A minibinder for an Apea-like HEPN domain-containing protein

The target was an Apea-like HEPN domain-containing protein from Flavobacteriales, possibly a single domain of it.

Target sequence: MPVSQENINRWIDQANIDYIGHYIKAWIPFNAWYNNTYPQFNSDREKINTIKNDANTVRNAINMLLETDSQLSLEFKSHLATLIFQLQAQQINGRDGRISFDNIVKERNTINQKSIDFNRNRYFLRRTDGRFVGEVTSVQINVNKLSDSSSVFSYQHTEYDLVHLQNNAHYQGLSNQVKEQVRLCFQELEPSNIISVMQDEPREAPINYYVCDAYKLKRDIQNPNCYGHLVIRALIEILYQMRNVLFHGELVPNLEAQKAYNSAFHLLRIILEKIR

The site was formed mainly by helices and loops, within target residues K52 to T68 and I221 to R233, together with E107 on a strand. The binder was a 94-residue minibinder.

Starting sequence: SREERRRRVMEIAVERYIREFSEATGYSEEEAERRLRRIGESVLASLPEVDDPELLARLFLREFADQVYIRNGGLVDFRRNFREALEVLRRRLS

The predicted pose of the binder on its target:
């Protein structure tokens, strides 16, 4: 009895490796590890933020893989370069937008206060930061007349939230000039700057097919803009966002998605082997 | 021993950075040393076992510099002089 082309095609599809499925299974031991390591936190987001920012064995496993040239390290770097490429070539969207190494890393904006005199008023704004990048514990705004220091506007909030500021009834009653100056000063105090870990210059072309296309990452370790540690934070966040996309059901599980999850799976598997 | 080398890496790094940390934070040098040592101990606790002293120094310094940066609100950025610190470690560990 001849085998139909439809049946042949179904068997071809069954021979494909389901890397999305493997990634979910690999997340199980990673989840167990961080729940055991950080039982004091109640949410996965808090635990992932701690993994990204506190010294731990996962950060150091990645650091070691980036700093060495063992067979496993070269495999890791190859998968890292491939993941970067796949996320740029194929759009996978999380809740905060496209998942990409280009915009996933934030560093603290060190400008946390502003004082300026403009059109007979003194504008003073201060942001007080929390533990993690982007976390804010207070924002204070005081606008006073230069002539007698009388208050024109006073505002305090426990978050950096422009919409909350603009919905303030006293703010809404200010002149358009004062509103605009407050808004401009407020925007200068954005708690974090987005840092691209991607190289924006043409790469030099030494060809080593085991050396991943990491040339798109900034790697000069002696430079204040050295992104080796930022690559570590970026990767941890990328892996978490790729996991979340699966549980939110927003991913189209096509062949291109399988390519990105292939690389993500191998990165997570290698990390897990290093911390075993 | 391997444990002696690990602790020596931490001690040299702390000694190298006390003054810079003190100046950047306003802490006394005594308090700066205590804070840097606490961070260094945390970093050592997370490091894998490594036989190569050069690799050990690179792994320690990268994590140490990042932890100092993060825990001090970005005010202290030892990443800028990583190469110089690594050279000091290389010489004093030989």
């Amino acid at each position: 009895m001849p085998v139909s082309q439809e049946n042949i095609n179904r068997w071809i599809d069954q021979a494909n490796i389901d890397y999305i499925g493997h990634y979910i299974k690999a997340w199980i031991p990673f989840n167990a590890w961080y729940n055991n390591t950080y039982p004091q936190f109640n949410s996965d987001r808090e635990k992932i933020n701690t993994i990204k920012n506190d010294a731990n064995t996962v950060r150091n496993a990645i650091n070691m893989l980036l700093e060495t040239d063992s067979q496993l390290s070269l495999e890791f770097k190859s998968h890292l370069a491939t993941l970067i490429f796949q996320l740029q070539a194929q759009q996978i969207n999380g809740r905060d937008g496209r998942i990409s190494f280009d915009n996933i890393v934030k560093e603290r904006n060190t400008i946390n206060q502003k004082s300026i005199d403009f059109n007979r008023n003194r504008y003073f704004l201060r942001r007080t930061d929390g533990r993690f990048v982007g976390e804010v514990t207070s924002v204070q705004i005081n606008v006073n007349k230069l002539s007698d220091s009388s208050s024109v506007f006073s505002y305090q909030h426990t978050e950096y939230d422009l919409v909350h500021l603009q919905n303030n009834a006293h703010y809404q009653g200010l002149s358009n000039q004062v509103k605009e100056q407050v808004r401009l000063c407020f925007q200068e105090l954005e708690p974090s700057n987005i840092i691209s870990v991607m190289q924006d210059e043409p790469r030099e072309a030494p060809i080593n097919y085991y050396v991943c296309d990491a040339y798109k990452l900034k790697r000069d370790i002696q430079n204040p803009n050295c992104y080796g540690h930022l690559v570590i934070r970026a990767l941890i966040e990328i892996l978490y966002q790729m996991r979340n996309v699966l549980f939110h059901g927003e991913l189209v599980p096509n062949l291109e998605a399988q390519k990105a999850y292939n690389s993500a799976f191998h990165l997570l598997r290698i990390i897990l082997e290093k911390i075993r | 021993s391997r444990e002696e080398r690990r602790r020596r890496v931490m001690e040299i790094a702390v000694e190298r950075y006390i003054r810079e940390f003190s100046e950047a934070t306003g802490y006394s040098e005594e308090e700066a040393e205590r804070r840097l040592r606490r961070i260094g101990e945390s970093v050592l606790a997370s490091l894998p076992e490594v036989d190569d002293p050069e690799l050990l120094a690179r792994l320690f310094l990268r994590e140490f510099a990042d932890q100092v940066y993060i825990r001090n609100g970005g005010l202290v950025d030892f990443r800028r002089n990583f190469r110089e610190a690594l050279e000091v470690l290389r010489r004093r560990l030989s």

All structures and effects on binding here were computed rather than measured, and are best read as plausible guesses.

Trial 1. With the starting design as the baseline, V43M raised predicted affinity for the target. This helix 2 position only grazed target A55, whether as valine or as the longer methionine. Nearby, binder S46 traded its packing against target A55 for T57, and binder P48 gained contact with target N60, so the benefit may have been indirect. The variant became the working design.

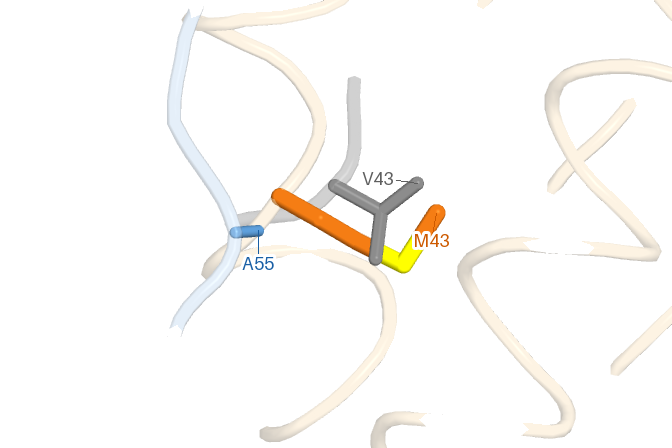
V43M beside target A55, with the old side chain in gray, the new one in orange and target residues in blue. Here and below, any dashes link polar atoms that lie close in one sampled model; the text follows the consensus of the predictions, so the two can differ.

Trial 2. R79E appeared to impair modelled binding. On helix 4, the arginine had formed a salt bridge with target E107, despite lying near the like charge of target R233. Glutamate gave up that bridge and only brushed target Q222, P224, C226 and H229. An acid may have been unwelcome in the vicinity of target E107. The change was dropped.

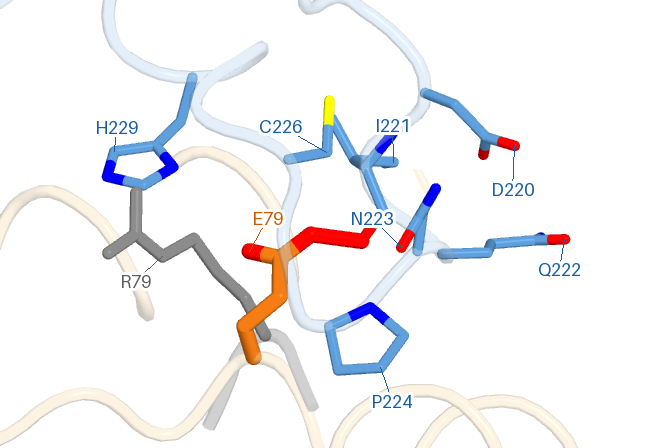
R79E with target residues including Q222, P224, C226 and H229.

Trial 3. When M43R was introduced into the working design, predicted binding was greatly weakened. Methionine had made slight contact with target A55, whereas the arginine variant could not be placed reliably on the target. With valine and methionine both tolerated, the position may prefer a nonpolar side chain, though no new contacts were available to explain why. Methionine stayed.

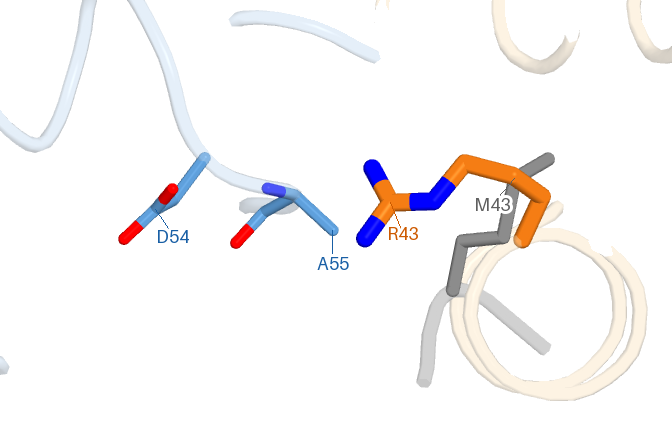
M43R with target D54 and A55.

Trial 4. Relative to the working design, D66K sharply lowered predicted affinity. The helix 3 aspartate had formed salt bridges with target R59 and R233 while resting against target H229. No dependable bound arrangement emerged for the variant, probably because lysine put a positive charge where an acid had engaged two arginines. Aspartate was retained.

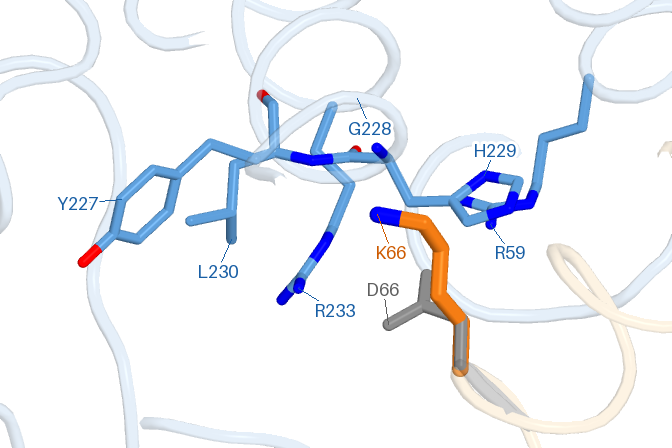
D66K laid onto the earlier design's pose, with target residues including R59, H229 and R233.

Trial 5. E63Q appeared to impair computed binding severely. This helix 3 glutamate had touched target A55 and formed a salt bridge with target R59. Glutamine kept the A55 contact and hydrogen-bonded to target R59 and N60. Because the two side chains are nearly the same size, the comparison suggested that neutral hydrogen bonds could not replace the charge attraction. The change was discarded.

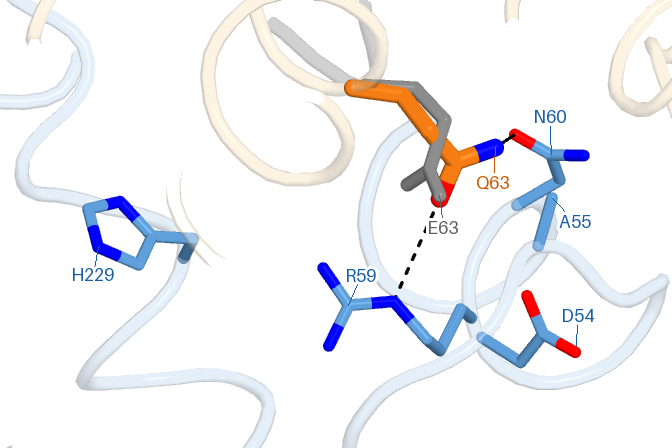
E63Q with target residues including A55, R59 and N60.

Trial 6. When I70K was introduced, predicted binding became much weaker. Isoleucine on helix 3 had rested against target N53. Lysine kept that contact and added a hydrogen bond to the same residue's backbone, but brought a positive charge close to target R59. Binder L59, Q67 and Y69 also lost contacts. Repulsion plausibly outweighed the added hydrogen bonding, and isoleucine stayed.

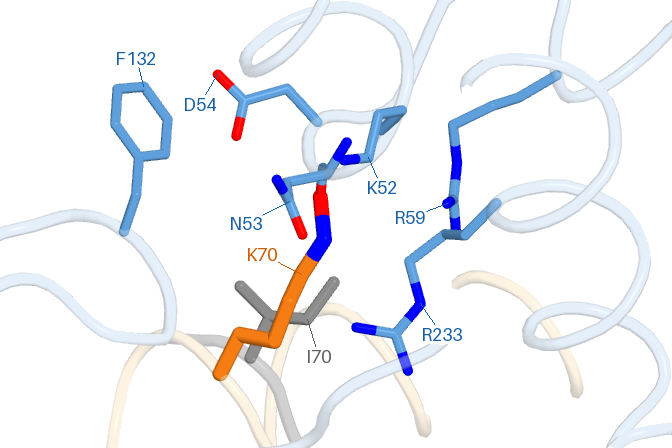
I70K with target residues including N53, R59 and R233.

Trial 7. Compared with the working design, R79Y kept predicted affinity at about baseline. Tyrosine surrendered the salt bridge to target E107, but also removed a positive charge from near target R233 and settled against target C226. These effects may have cancelled, which implied that losing the bridge was not the whole explanation for R79E. The change was not carried forward.

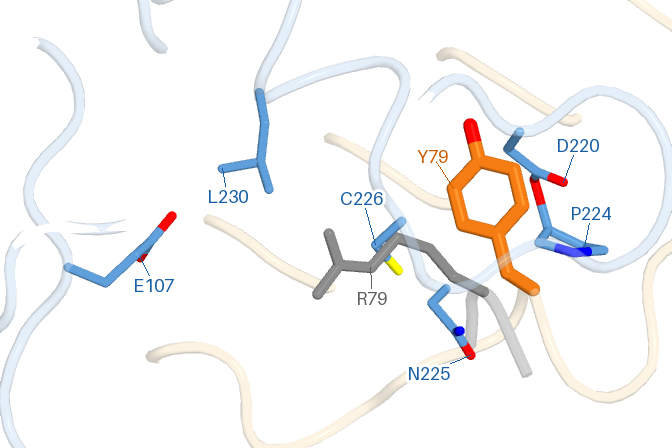
R79Y with target residues including E107, P224 and C226.

Trial 8. L55H appeared to impair modelled binding greatly. The helix 3 leucine had leaned on target T68, while histidine met target M64 instead. Binder R62 and R79 gained contacts, but the backbone hydrogen bond from binder L59 to target N63 disappeared. A rigid, more polar ring may have seated the helix less well, and leucine was retained.

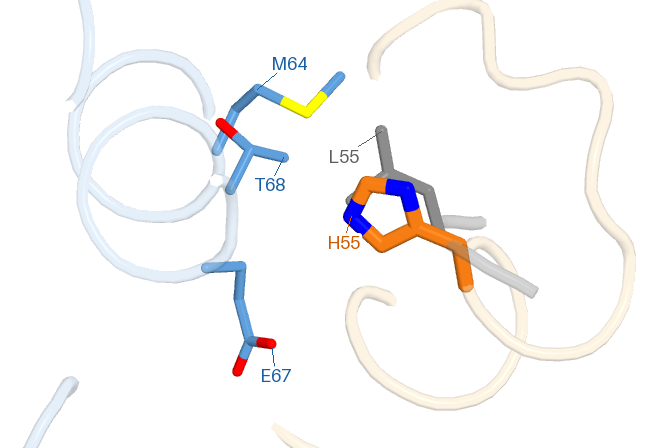
L55H with target M64, E67 and T68.

Trial 9. When Y69R was introduced into the working design, predicted binding improved. Tyrosine on helix 3 had simply lain against target E107. Arginine preserved that packing, added a salt bridge to the same glutamate and reached target Y227. Giving the acid a complementary charge seemed to outweigh the nearness of target R233 and some contacts lost elsewhere. Y69R joined V43M in the working design.

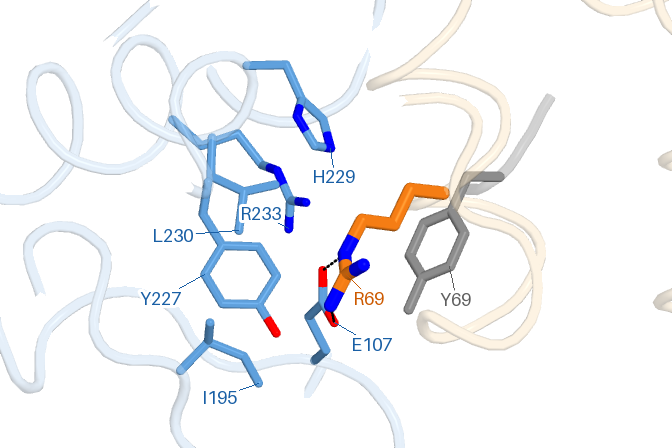
Y69R with target residues including E107, Y227 and R233.

Trial 10. Against this updated baseline, R79Q raised predicted affinity. With binder R69 now paired with target E107, binder R79 had no longer made that bridge, instead touching target C226, Y227 and H229 and hydrogen-bonding to the C226 backbone. Glutamine kept only the H229 contact, so the contacts alone did not explain the gain. Removing an unpaired positive charge may have helped. The change was kept.

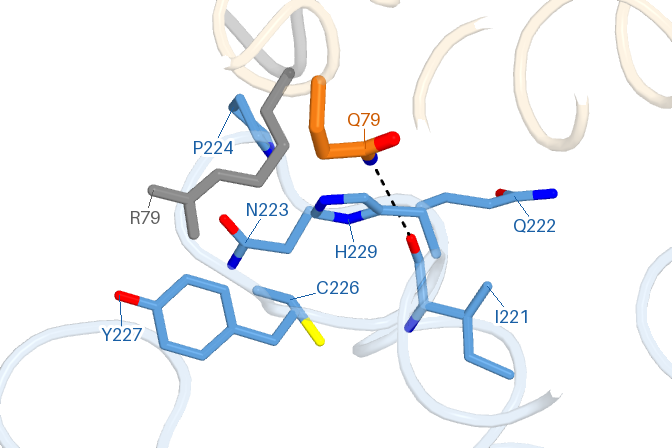
R79Q with target residues including C226, Y227 and H229.

Trial 11. D66E appeared to impair computed binding severely. Glutamate preserved the negative charge and the contact with target H229, yet lost the salt bridges to target R59 and R233. Its extra methylene presumably carried the carboxylate out of position. Together with D66K, this suggested that both charge and reach mattered, and aspartate stayed.

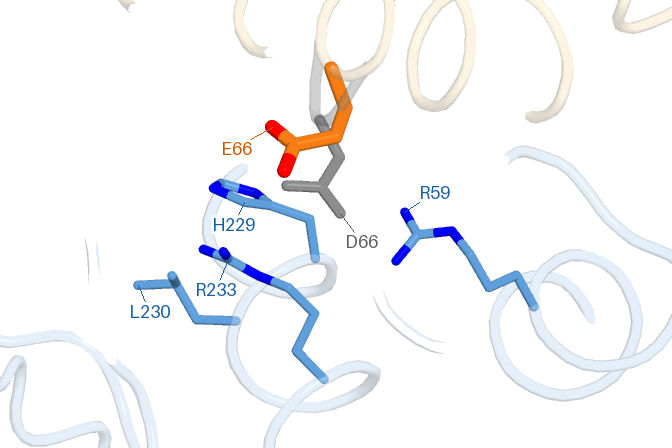
D66E with target R59, H229, L230 and R233.

Trial 12. When R58Y was introduced, predicted binding was greatly weakened. The helix 3 arginine had held target E67 by a salt bridge and a hydrogen bond to its backbone, whereas tyrosine scarcely reached it. The binder shifted, and its R69 and Q79 lost their packing against target E107 and H229, respectively. The arginine had probably helped fix the binder's orientation, and it was retained.

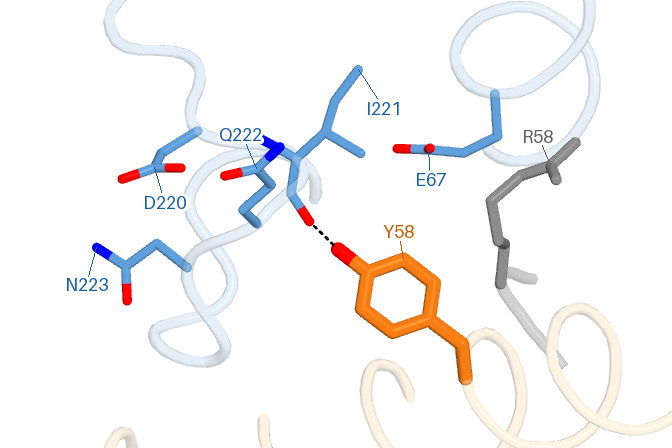
R58Y with target residues including E67, I221 and Q222.

Trial 13. With the working design as the baseline, L47M lowered predicted affinity. This loop leucine had only skimmed target N60, while methionine packed against both N60 and M64. Binder S42 and E49 gained contacts, including a salt bridge from E49 to target K274. However, binder M43 lost target A55, and binder S46 lost its packing against target N56 and its backbone hydrogen bond to N60. The rearrangement may have cost more than it added, and the change was dropped.

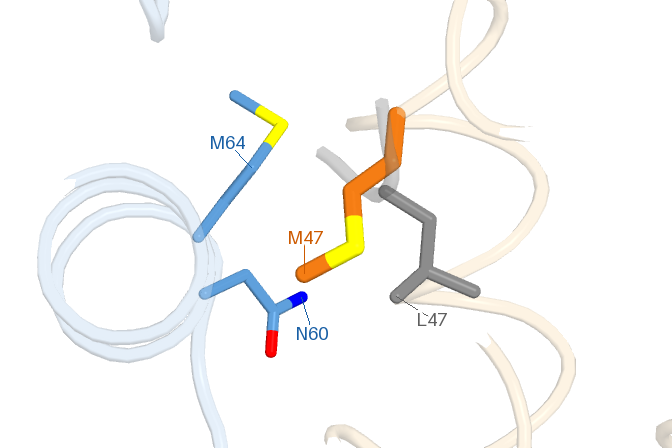
L47M with target N60 and M64, the old binder laid onto the new pose.

Trial 14. E63R appeared to impair modelled binding greatly. The glutamate had been paired with target R59, and the variant yielded no trustworthy placement. Arginine would be expected to repel that partner. As with E63Q, the result pointed to a need for negative charge here, and glutamate stayed.

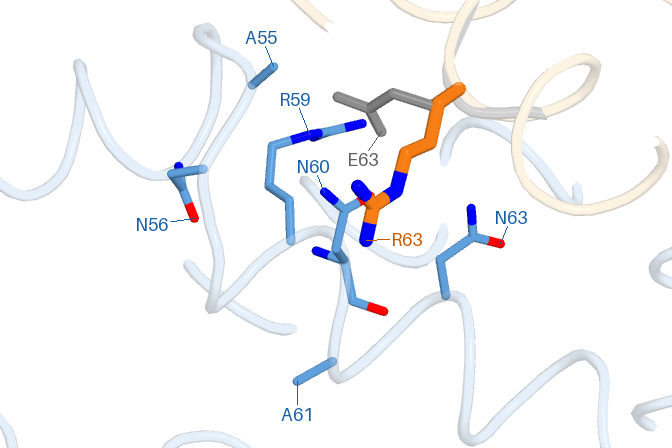
E63R laid onto the earlier design's pose, with target residues including A55, R59 and N60.

Trial 15. When S42E was introduced, predicted binding was left essentially unchanged. Serine and glutamate alike made only glancing contact with target A55 from helix 2, suggesting a peripheral position. Contacts gained by binder S46, R62 and Q79 brought no clear benefit, and the change was not adopted.

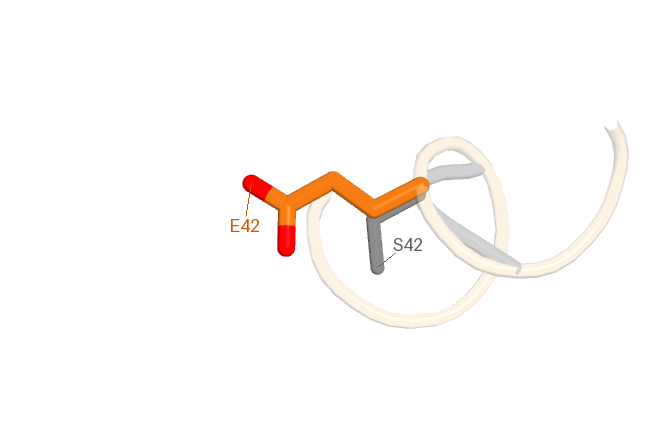
S42E, with no target residue close enough to be drawn.

The best design overall carried V43M, Y69R and R79Q, and was predicted to bind far better than the start, with a confidently modelled interface.

Final sequence: SREERRRRVMEIAVERYIREFSEATGYSEEEAERRLRRIGESMLASLPEVDDPELLARLFLREFADQVRIRNGGLVDFQRNFREALEVLRRRLS

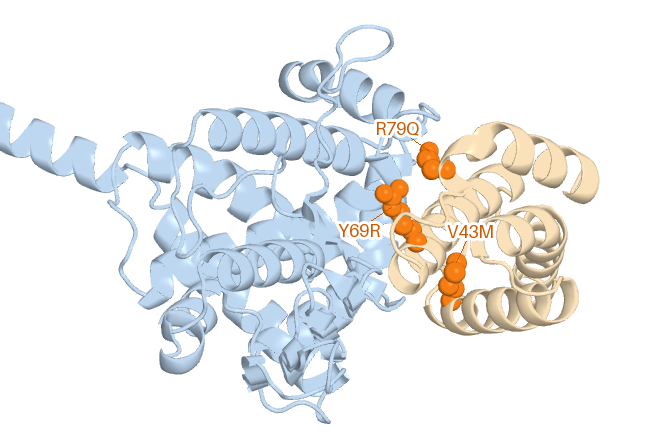
The final complex, with the target in pale blue, the binder in pale orange and the side chains changed from the start as orange spheres.

The predictions favored an interface carried by binder helix 3, with closely matched charges: glutamate at 63 facing target R59, the shorter aspartate at 66 engaging target R59 and R233, and arginines at 58 and 69 facing target E67 and E107, respectively. Binder L59 and R62 also contacted target N63 and E67, though neither was varied. Around these residues, the predictions favored nonpolar M43, L47, L55 and I70 on the binder and, with R69 present, neutral glutamine at 79. They disfavored positive charge at binder positions 43, 63, 66 and 70, an acid at 79, and the rings tried at 55 and 58. Even conservative changes such as E63Q, D66E and L47M were predicted to weaken binding.